An arginine projected from a helix amid the binding site on 4-carboxymuconolactone decarboxylase, an enzyme from Pseudomonadota, with hydrophobic side chains and acidic residues nearby. The binder was an antibody Fv. All structures and binding outcomes here were predicted by computation, and none was measured.

Target sequence: MSDKVNPVDQAIADALRVYDVVPQFSRLRQDVLMGDVWQQPELSPRVRSMVTCTVLAVLGKIEDLGAHLRKAEENGVTVEELRGMIVQIAFYAGWPTGLGFARAALPFLEKDAAQN

Starting design: VH: DVQLQESGPSLVKPSQTLSLTCSVTGDVRRIYAVSWIRKFPGNRLEYMGYVNLRDIKKYNPSLKSRISITRDTSKNQYYLDLNSVTTEDTATYYCANFSLEYWGQGTLVTVSA VL: DIVLTQSPATLSVTPGNSVSLSCRASQSVYLDLHWYQQKSHESPRLLIKYISIRASGIPSRFSGSGSGTDFTLSINSVETEDFGMYFCQQSYNFPATFGGGTKLEIK

Folding the sequences together gives this model.
């Protein structure tokens, strides 16, 4: 575990360095993003995760996307929904964007396929 | 600097409502939300819930309809009400900011007949 | 709810020696893992936020590490004022949850 570095782990490590040197950024993340925006009733956490993952995929933020795919699974986004999102994104945002999303989602998609 | 201070009764009878006040002083602009936490005998900590300045309120599902957290921002005070208490609600009650960085001193509340 | 399991429950140490305290989460909490110290009759004191960032005023002998589900608080050269309870806490999912604590006591 400590001998391996992947892009998601590196993005987390960099985020920690940012929060150390820009403390207002971490306070706003906690108080506003997590304590207010994610708690609003208009969209469930599941739907908010689907929106967030789509935005990150379209903007090419692949390292951040990986972390949010894990959160999406925890919030109840299913593998079948991820498959549908891949196709939807590909046709509205371009094939390379859909493929980028799919690559980030492979750990979830392949785990499900192996279990079935 | 910001300070939080709990106040309220130290003894409550079973089936009654436990009511506590958190008073915030000092640089109150740093407090976007107030959380309530309790520590049971035996060192178990439980997050109870919070209220923020936009009246977003979230409560631990373990407390369901027994808990209400409210605020009076003009007084910089936040309130905890816990109804239908039992002896299992005996604990030290703390208020804190949302990120749990600033804590009050805590107040022990005993629920006893 | 995310369960945080701390070990050991009690850790006896001679001042001057170093120790490590463990916190394991039932699921990933990403970077949202924090450490607190609580001495008898005091409120919790934030030591480490976001895995490894020392809170203001915390001595450099305290450090945090870990990722995902496994986290460690390290205290280099324990001092007599360090004895007390230590808790981990996650803020990844509501409700926030705390570990059961590790008591650090003089050997």
């Amino acid at each position: 575990m400590s001998d391996k570095v992947n892009p998601v782990d590196q993005a987390i490590a960099d985020a920690l360095r940012v929060y150390d040197v820009v403390p207002q950024f971490s306070r706003l993340r906690q108080d506003v993003l997590m304590g207010d925006v994610w708690q609003q009733p208009e969209l469930s956490p599941r739907v908010r995760s689907m929106v967030t993952c789509t935005v990150l995929a379209v903007l090419g933020k692949i390292e951040d996307l990986g972390a949010h795919l894990r959160k999406a699974e925890e919030n109840g986004v299913t593998v079948e929904e991820l498959r549908g999102m891949i196709v939807q994104i590909a046709f509205y945002a371009g094939w390379p964007t859909g493929l980028g999303f799919a690559r980030a989602a492979l750990p979830f998609l392949e785990k499900d396929a192996a279990q079935n | 600097d910001v300070q939080l201070q709990e106040s309220g009764p130290s003894l409550v009878k079973p089936s009654q409502t436990l009511s506590l006040t958190c008073s915030v002083t000092g640089d109150v602009r740093r407090i976007y939300a107030v959380s309530w936490i309790r520590k049971f005998p035996g060192n178990r900590l439980e997050y109870m819930g919070y209220v923020n300045l936009r009246d977003i309120k979230k409560y631990n599902p373990s407390l369901k309809s027994r808990i209400s957290i409210t605020r009076d921002t003009s007084k910089n005070q936040y309130y905890l009400d816990l109804n239908s208490v039992t002896t299992e609600d005996t604990a030290t009650y703390y208020c804190a900011n949302f990120s749990l960085e600033y804590w009050g001193q805590g107040t022990l509340v005993t629920v006893s007949a | 709810d995310i369960v945080l399991t701390q070990s050991p429950a009690t850790l006896s140490v001679t001042p001057g020696n170093s120790v490590s305290l463990s916190c394991r989460a039932s699921q990933s909490v990403y970077l949202d893992l924090h450490w607190y110290q609580q001495k008898s009759h005091e409120s919790p004191r934030l030591l480490i936020k976001y895995i490894s960032i020392r809170a203001s005023g915390i001595p450099s002998r305290f450090s945090g590490s870990g990722s995902g589900t496994d986290f460690t608080l390290s205290i280099n050269s324990v001092e007599t004022e360090d004895f007390g309870m230590y808790f981990c806490q996650q803020s990844y999912n509501f409700p926030a949850t705390f570990g059961g604590g590790t008591k650090l006591e003089i050997k």

Numbering ran sequentially along each chain. HC and LC mark the binder's heavy and light chains, and residues without a prefix belong to the target. Each variant was built from and compared with the working design, the best one up to that point.

## Variant 1

LC L31->F/LC D32->Q changed neighbors in CDR-L1. The leucine had rested against I12, L16 and Y19, and the aspartate had formed a salt bridge with that arginine, R29. The variant ranked far lower and could not be placed reliably on the target. Lost charge pairing or crowding by the ring could have been responsible.

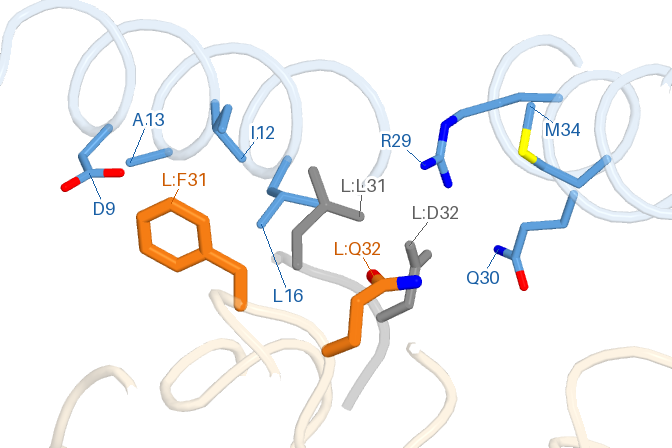
LC L31->F/LC D32->Q near target I12, L16 and R29, with old side chains gray, new ones orange and target residues blue. Only one of the repeated predictions is pictured each time, with dashes for its possible hydrogen bonds; some don't hold up in repeat predictions, and the text doesn't count them.

## Variant 2

HC I56->L altered a CDR-H2 residue that only grazed G35, D36, Q39 and Q40. The mutation was predicted to strengthen binding and entered the working design. Leucine settled against D36 and Q39, probably because branching farther from the backbone suited that surface. The gain came despite lost LC contacts with L16 and K71 and a like-charge approach of HC R30 to R27.

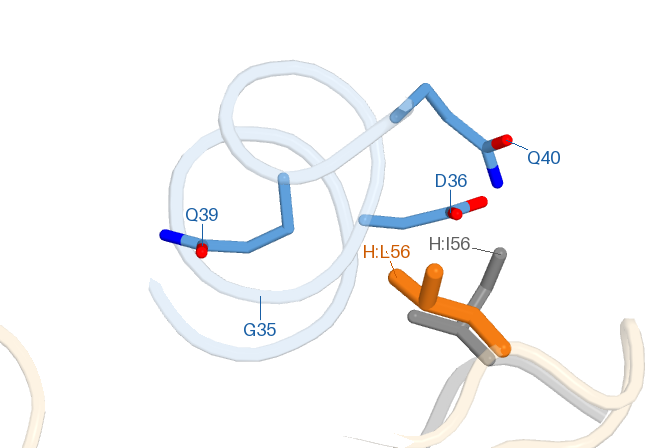
HC I56->L beside target G35, D36, Q39 and Q40.

## Variant 3

HC Y32->K/LC Y50->F/LC Y92->W replaced three tyrosines. HC Y32 in CDR-H1 had touched D31 and V32, LC Y50 in CDR-L2 had met S26 and hydrogen-bonded to Q30, and LC Y92 in CDR-L3 had bonded to E74. The combination ranked higher, and all three were kept.

Tryptophan spread across M34, A67, H68 and K71, with a backbone hydrogen bond to K71. Lysine lay against the acidic D31, and phenylalanine still covered S26 and Q30. Elsewhere, LC Y30 gained a hydrogen bond to D64, HC N52 lost one to D36, and the approach to R27 disappeared. The larger indole surface plausibly helped, though no mutation was tested alone.

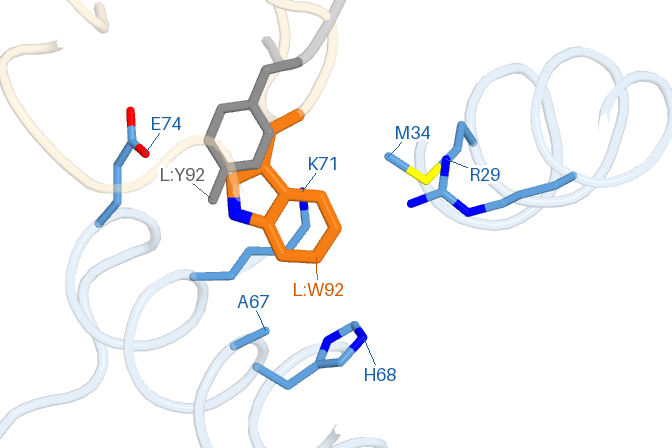
LC Y92->W among target M34, A67, H68, K71 and E74.

## Variant 4

HC K58->N/LC F50->E/LC W92->L replaced the CDR-H2 lysine against Q39, the ring over S26 and Q30, and the indole spanning M34 to K71. Predicted binding weakened sharply, and no dependable arrangement emerged. Removing two aromatic surfaces while bringing a charge into the interface was a likely cause.

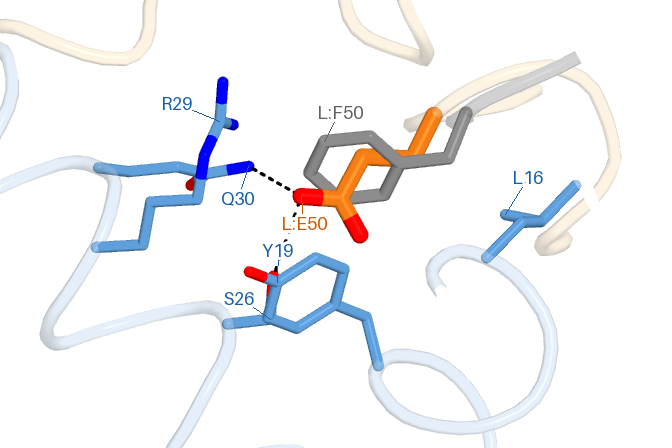
LC F50->E near target S26, R29 and Q30.

## Variant 5

LC D32->N/LC S52->L changed the salt-bridge partner of R29 and a CDR-L2 serine that brushed L16. This pair ranked far lower, with its position on the target uncertain. Asparagine has nearly the shape of aspartate without the charge, which suggested that the charge mattered, although the leucine may have contributed.

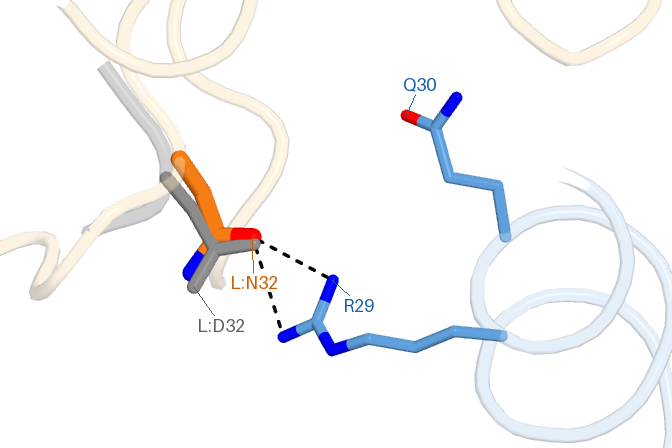
LC D32->N beside target R29 and Q30.

## Variant 6

HC Y50->P/HC F98->P/LC I51->L involved a CDR-H2 tyrosine hydrogen-bonded to the G35 backbone, a CDR-H3 ring against Q30, M34 and G35, and a CDR-L2 isoleucine on L16. Binding was predicted to weaken greatly. LC L51 still reached L16, but HC P50 made no lasting contact and HC P98 only skimmed D31. Glycine leaves its backbone open to flat rings, and the prolines probably could not cover it.

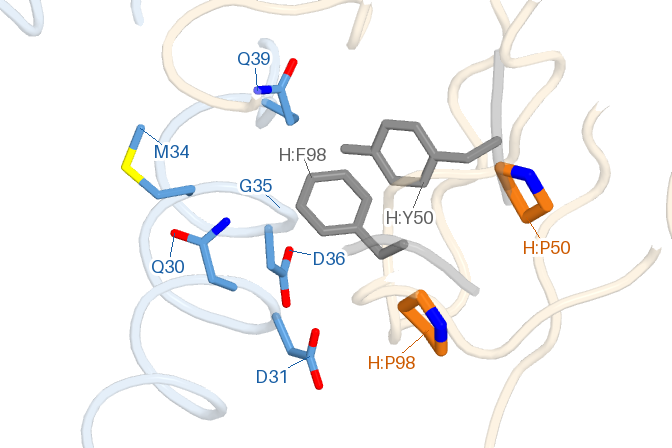
HC Y50->P/HC F98->P around target Q30, M34 and G35.

## Variant 7

LC Q27->G/LC I53->L changed a CDR-L1 glutamine hydrogen-bonded to E74 and a CDR-L2 isoleucine against L16, Y19 and D20. The variant ranked higher and became the working design. Glycine all but let go of E74, while leucine met the same residues as before. These contacts did not explain the gain.

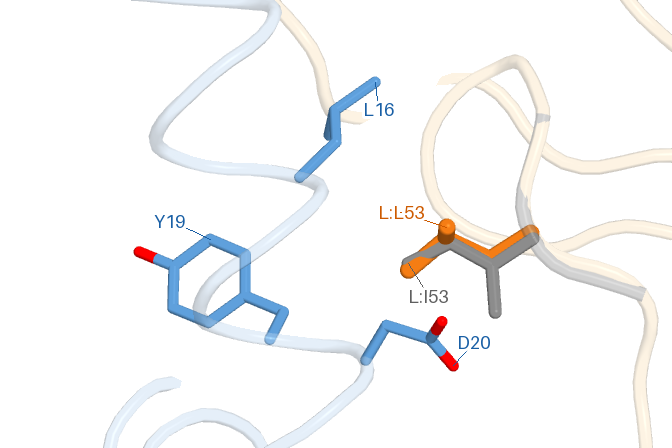
LC I53->L against target L16, Y19 and D20.

## Variant 8

In LC S28->A/LC S52->I/LC F94->L, the CDR-L1 serine had hydrogen-bonded to R70, while LC S52 and the CDR-L3 phenylalanine had been at the fringes of L16 and Q39, respectively. The set was predicted to weaken binding. Alanine stayed against R70 without the bond, and isoleucine and leucine made fuller contact with L16 and Q39. Added contact did not bring a better rank, and the cause remained unclear.

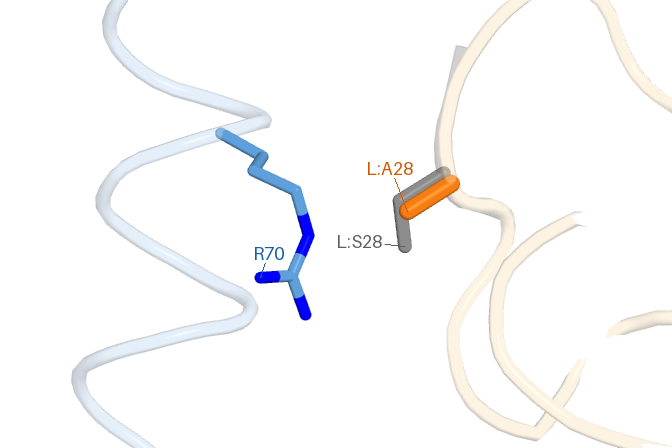
LC S28->A beside target R70.

## Variant 9

HC Y50->Q/HC L56->Y/LC D32->Y altered the tyrosine on G35, the leucine along D36, Q39 and Q40, and the aspartate paired with R29. It ranked far below the working design and yielded no trustworthy placement. Both chains gave up a polar anchor and took on a bulky ring, any of which might have disrupted the fit.

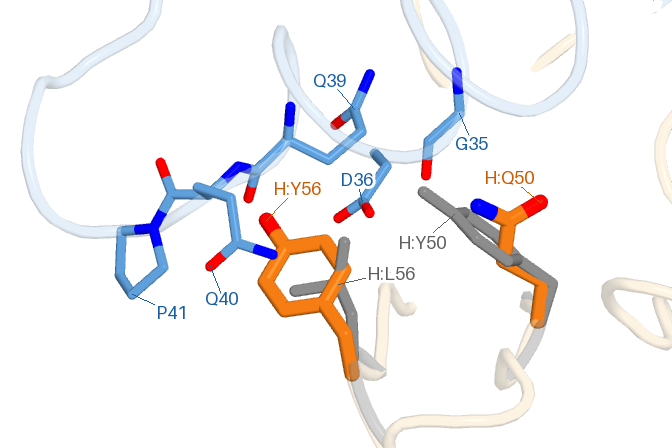
HC Y50->Q/HC L56->Y near target G35, D36 and Q39, with the variant superimposed on the earlier design's pose.

## Variant 10

LC Y30->F/LC W92->Y changed the CDR-L1 tyrosine that touched I12 and A67 and bonded to D64, along with the indole on M34, A67, H68 and K71. Predicted binding weakened. Phenylalanine retained I12 and A67 but had no hydroxyl for D64, and LC Y92 held only K71. Either loss could have outweighed a new hydrogen bond from LC N93 to E74.

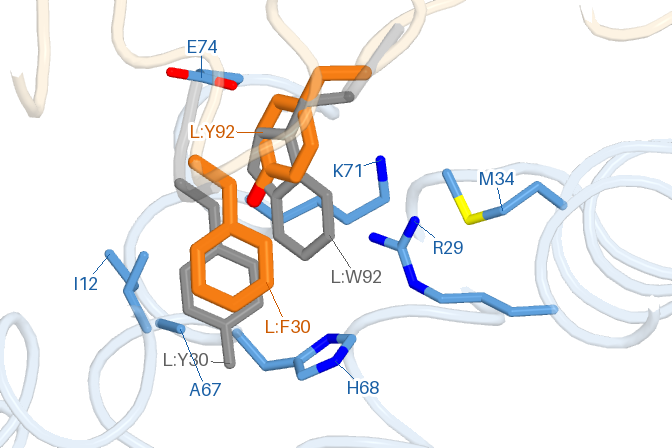
LC Y30->F/LC W92->Y near target I12, M34, A67 and K71.

## Variant 11

LC S28->G removed the side chain hydrogen-bonded to R70. The rank was essentially unchanged, and the working design kept its serine. Glycine hardly reached R70, while LC F50 picked up L16. The bond seemed dispensable, so its loss alone was unlikely to explain variant 8.

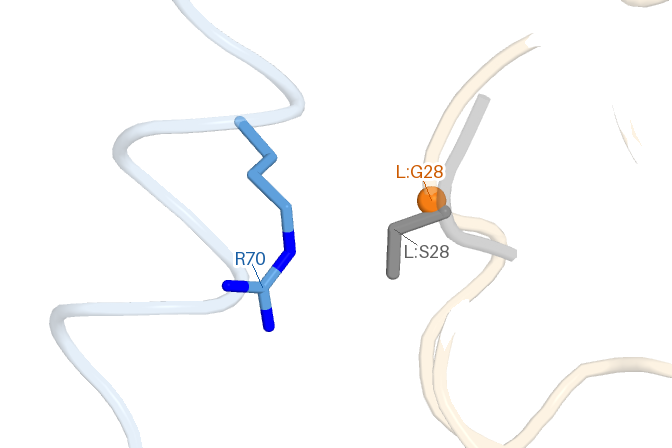
LC S28->G beside target R70.

## Variant 12

HC R54->N/LC F50->D/LC I51->F replaced the CDR-H2 arginine salt-bridged to D36, the ring on S26 and Q30, and the isoleucine on L16. A large weakening of binding was predicted. Asparagine hydrogen-bonded to D36, aspartate lay against L16, and LC F51 reached I12 and L16, while LC contacts with Y19 and D64 vanished. Giving up an ion pair and setting a carboxylate against a hydrophobic residue were both plausible costs.

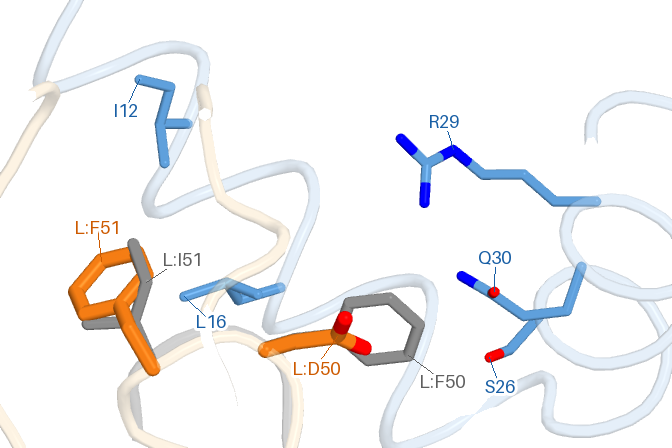
LC F50->D/LC I51->F near target I12, L16, S26 and Q30.

## Variant 13

HC L56->R/LC W92->F exchanged the leucine on D36, Q39 and Q40 and the tryptophan spanning M34 to K71. The variant ranked much lower. Arginine touched only Q40, forming no salt bridge with D36, and phenylalanine kept A67, H68 and K71 but missed M34. Both substitutes apparently fitted their surfaces less well.

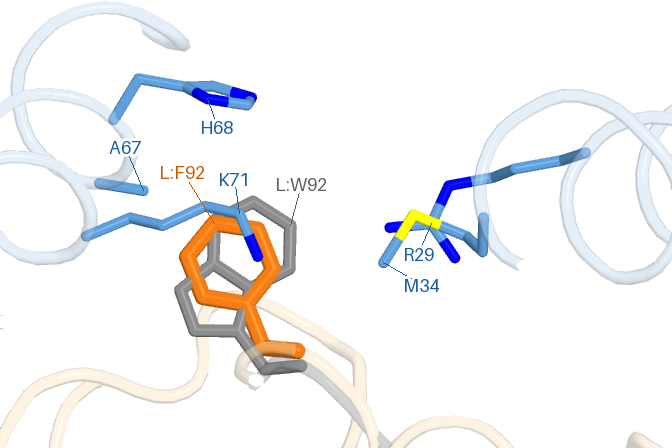
LC W92->F among target M34, A67, H68 and K71.

## Variant 14

HC R54->Y/HC S99->V/LC L31->I changed the partner of D36, a CDR-H3 serine just within reach of Q30, and the leucine on I12, L16 and Y19. This was predicted to weaken binding. Valine gained contact with Q30, but tyrosine scarcely met D36 and isoleucine lost I12. The missing salt bridge and thinner hydrophobic cover were likely contributors.

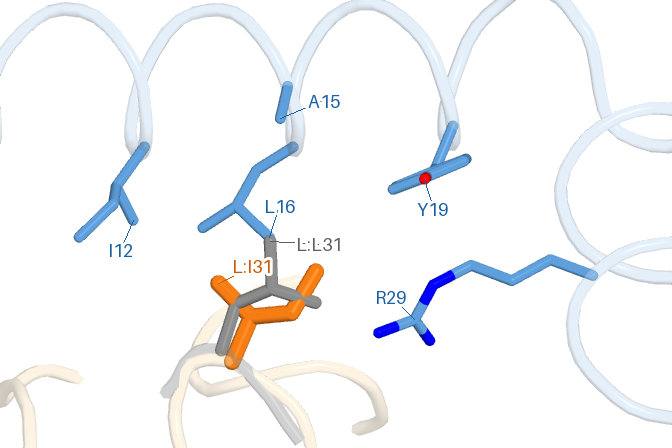
LC L31->I near target I12, L16 and Y19.

## Variant 15

HC F98->S took away the ring lying against Q30, M34 and G35. It ranked lower. Serine formed a hydrogen bond to D31 instead, and LC L53 lost Y19. Because this mutation stood alone, it suggested that a small polar group could not make up for the surface the ring had buried.

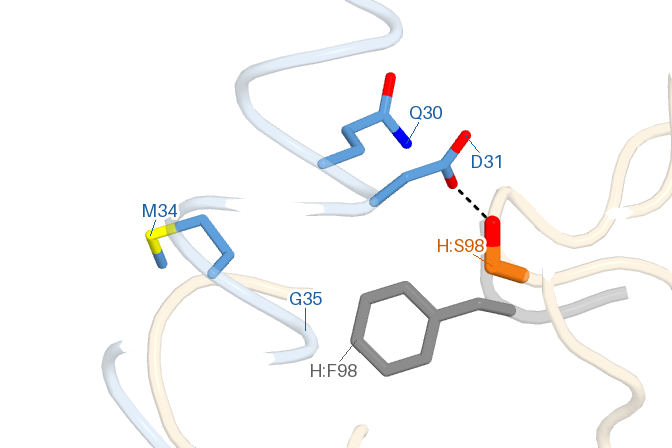
HC F98->S beside target Q30, D31, M34 and G35.

## Variant 16

HC Y50->T/LC D32->E/LC N93->Q altered the tyrosine on G35, the aspartate at R29, and a CDR-L3 asparagine loosely near K71, E74 and N75. Predicted binding fell steeply. Glutamate preserved the salt bridge and glutamine leaned on E74, but threonine had no consistent target contact. Losing the tyrosine was a likely cause, though the longer acid may also have shifted the fit.

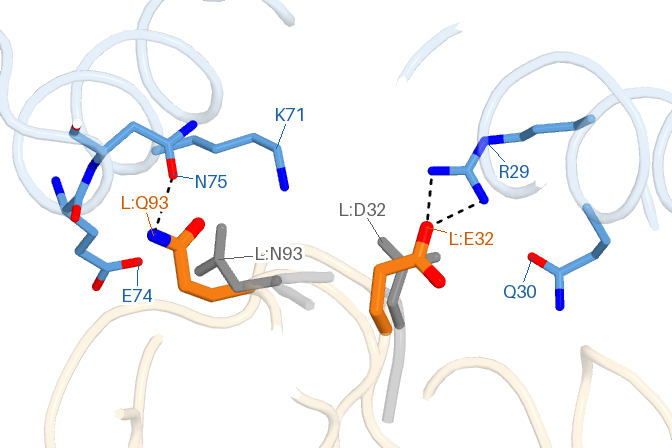
LC D32->E/LC N93->Q near target R29, K71 and E74.

## Variant 17

HC Y50->N/LC W92->L/LC F94->L replaced the rings on G35, across M34 to K71, and at the edge of Q39. The variant ranked far lower. Asparagine only grazed Q39, LC L92 kept just the backbone bond to K71, and LC L94 met Q39. The smaller side chains probably left too much of the site uncovered.

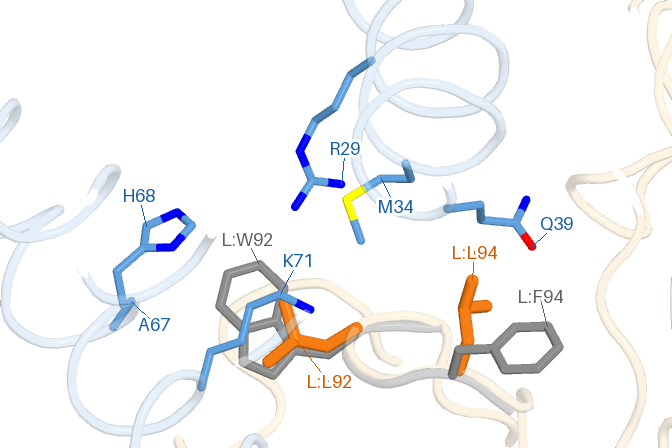
LC W92->L/LC F94->L near target M34, Q39 and K71.

## What the target wanted

The best design overall was variant 7, carrying HC Y32->K/HC I56->L/LC Q27->G/LC Y50->F/LC I53->L/LC Y92->W. It ranked far above the start, and its interface was predicted with confidence.

Final design: VH: DVQLQESGPSLVKPSQTLSLTCSVTGDVRRIKAVSWIRKFPGNRLEYMGYVNLRDLKKYNPSLKSRISITRDTSKNQYYLDLNSVTTEDTATYYCANFSLEYWGQGTLVTVSA VL: DIVLTQSPATLSVTPGNSVSLSCRASGSVYLDLHWYQQKSHESPRLLIKFISLRASGIPSRFSGSGSGTDFTLSINSVETEDFGMYFCQQSWNFPATFGGGTKLEIK

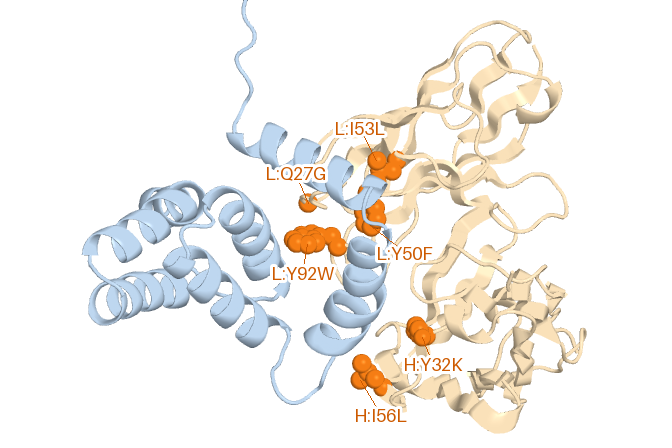
The final complex, with the target pale blue, the binder pale orange and side chains that differ from the start as orange spheres.

The predictions favored aromatic cover around M34 and G35: HC Y50 bonded to the G35 backbone, HC F98 over Q30, M34 and G35, and LC W92 reaching from M34 to K71. They also favored LC D32 paired with R29, HC R54 paired with D36, and leucine at HC 56 along D36, Q39 and Q40. The best design covered the I12, L16 and Y19 patch with aliphatic side chains at LC 31, 51 and 53, and kept LC Y30 bonded to D64. Of these preferences, only HC L56 and HC F98 were tested alone, so the others were less certain.

The predictions disfavored variants that shrank those rings, removed either salt bridge, put an acid at LC 50, or placed arginine or tyrosine at HC 56. Hydrogen bonds from LC 27 to E74 and from LC 28 to R70 appeared expendable.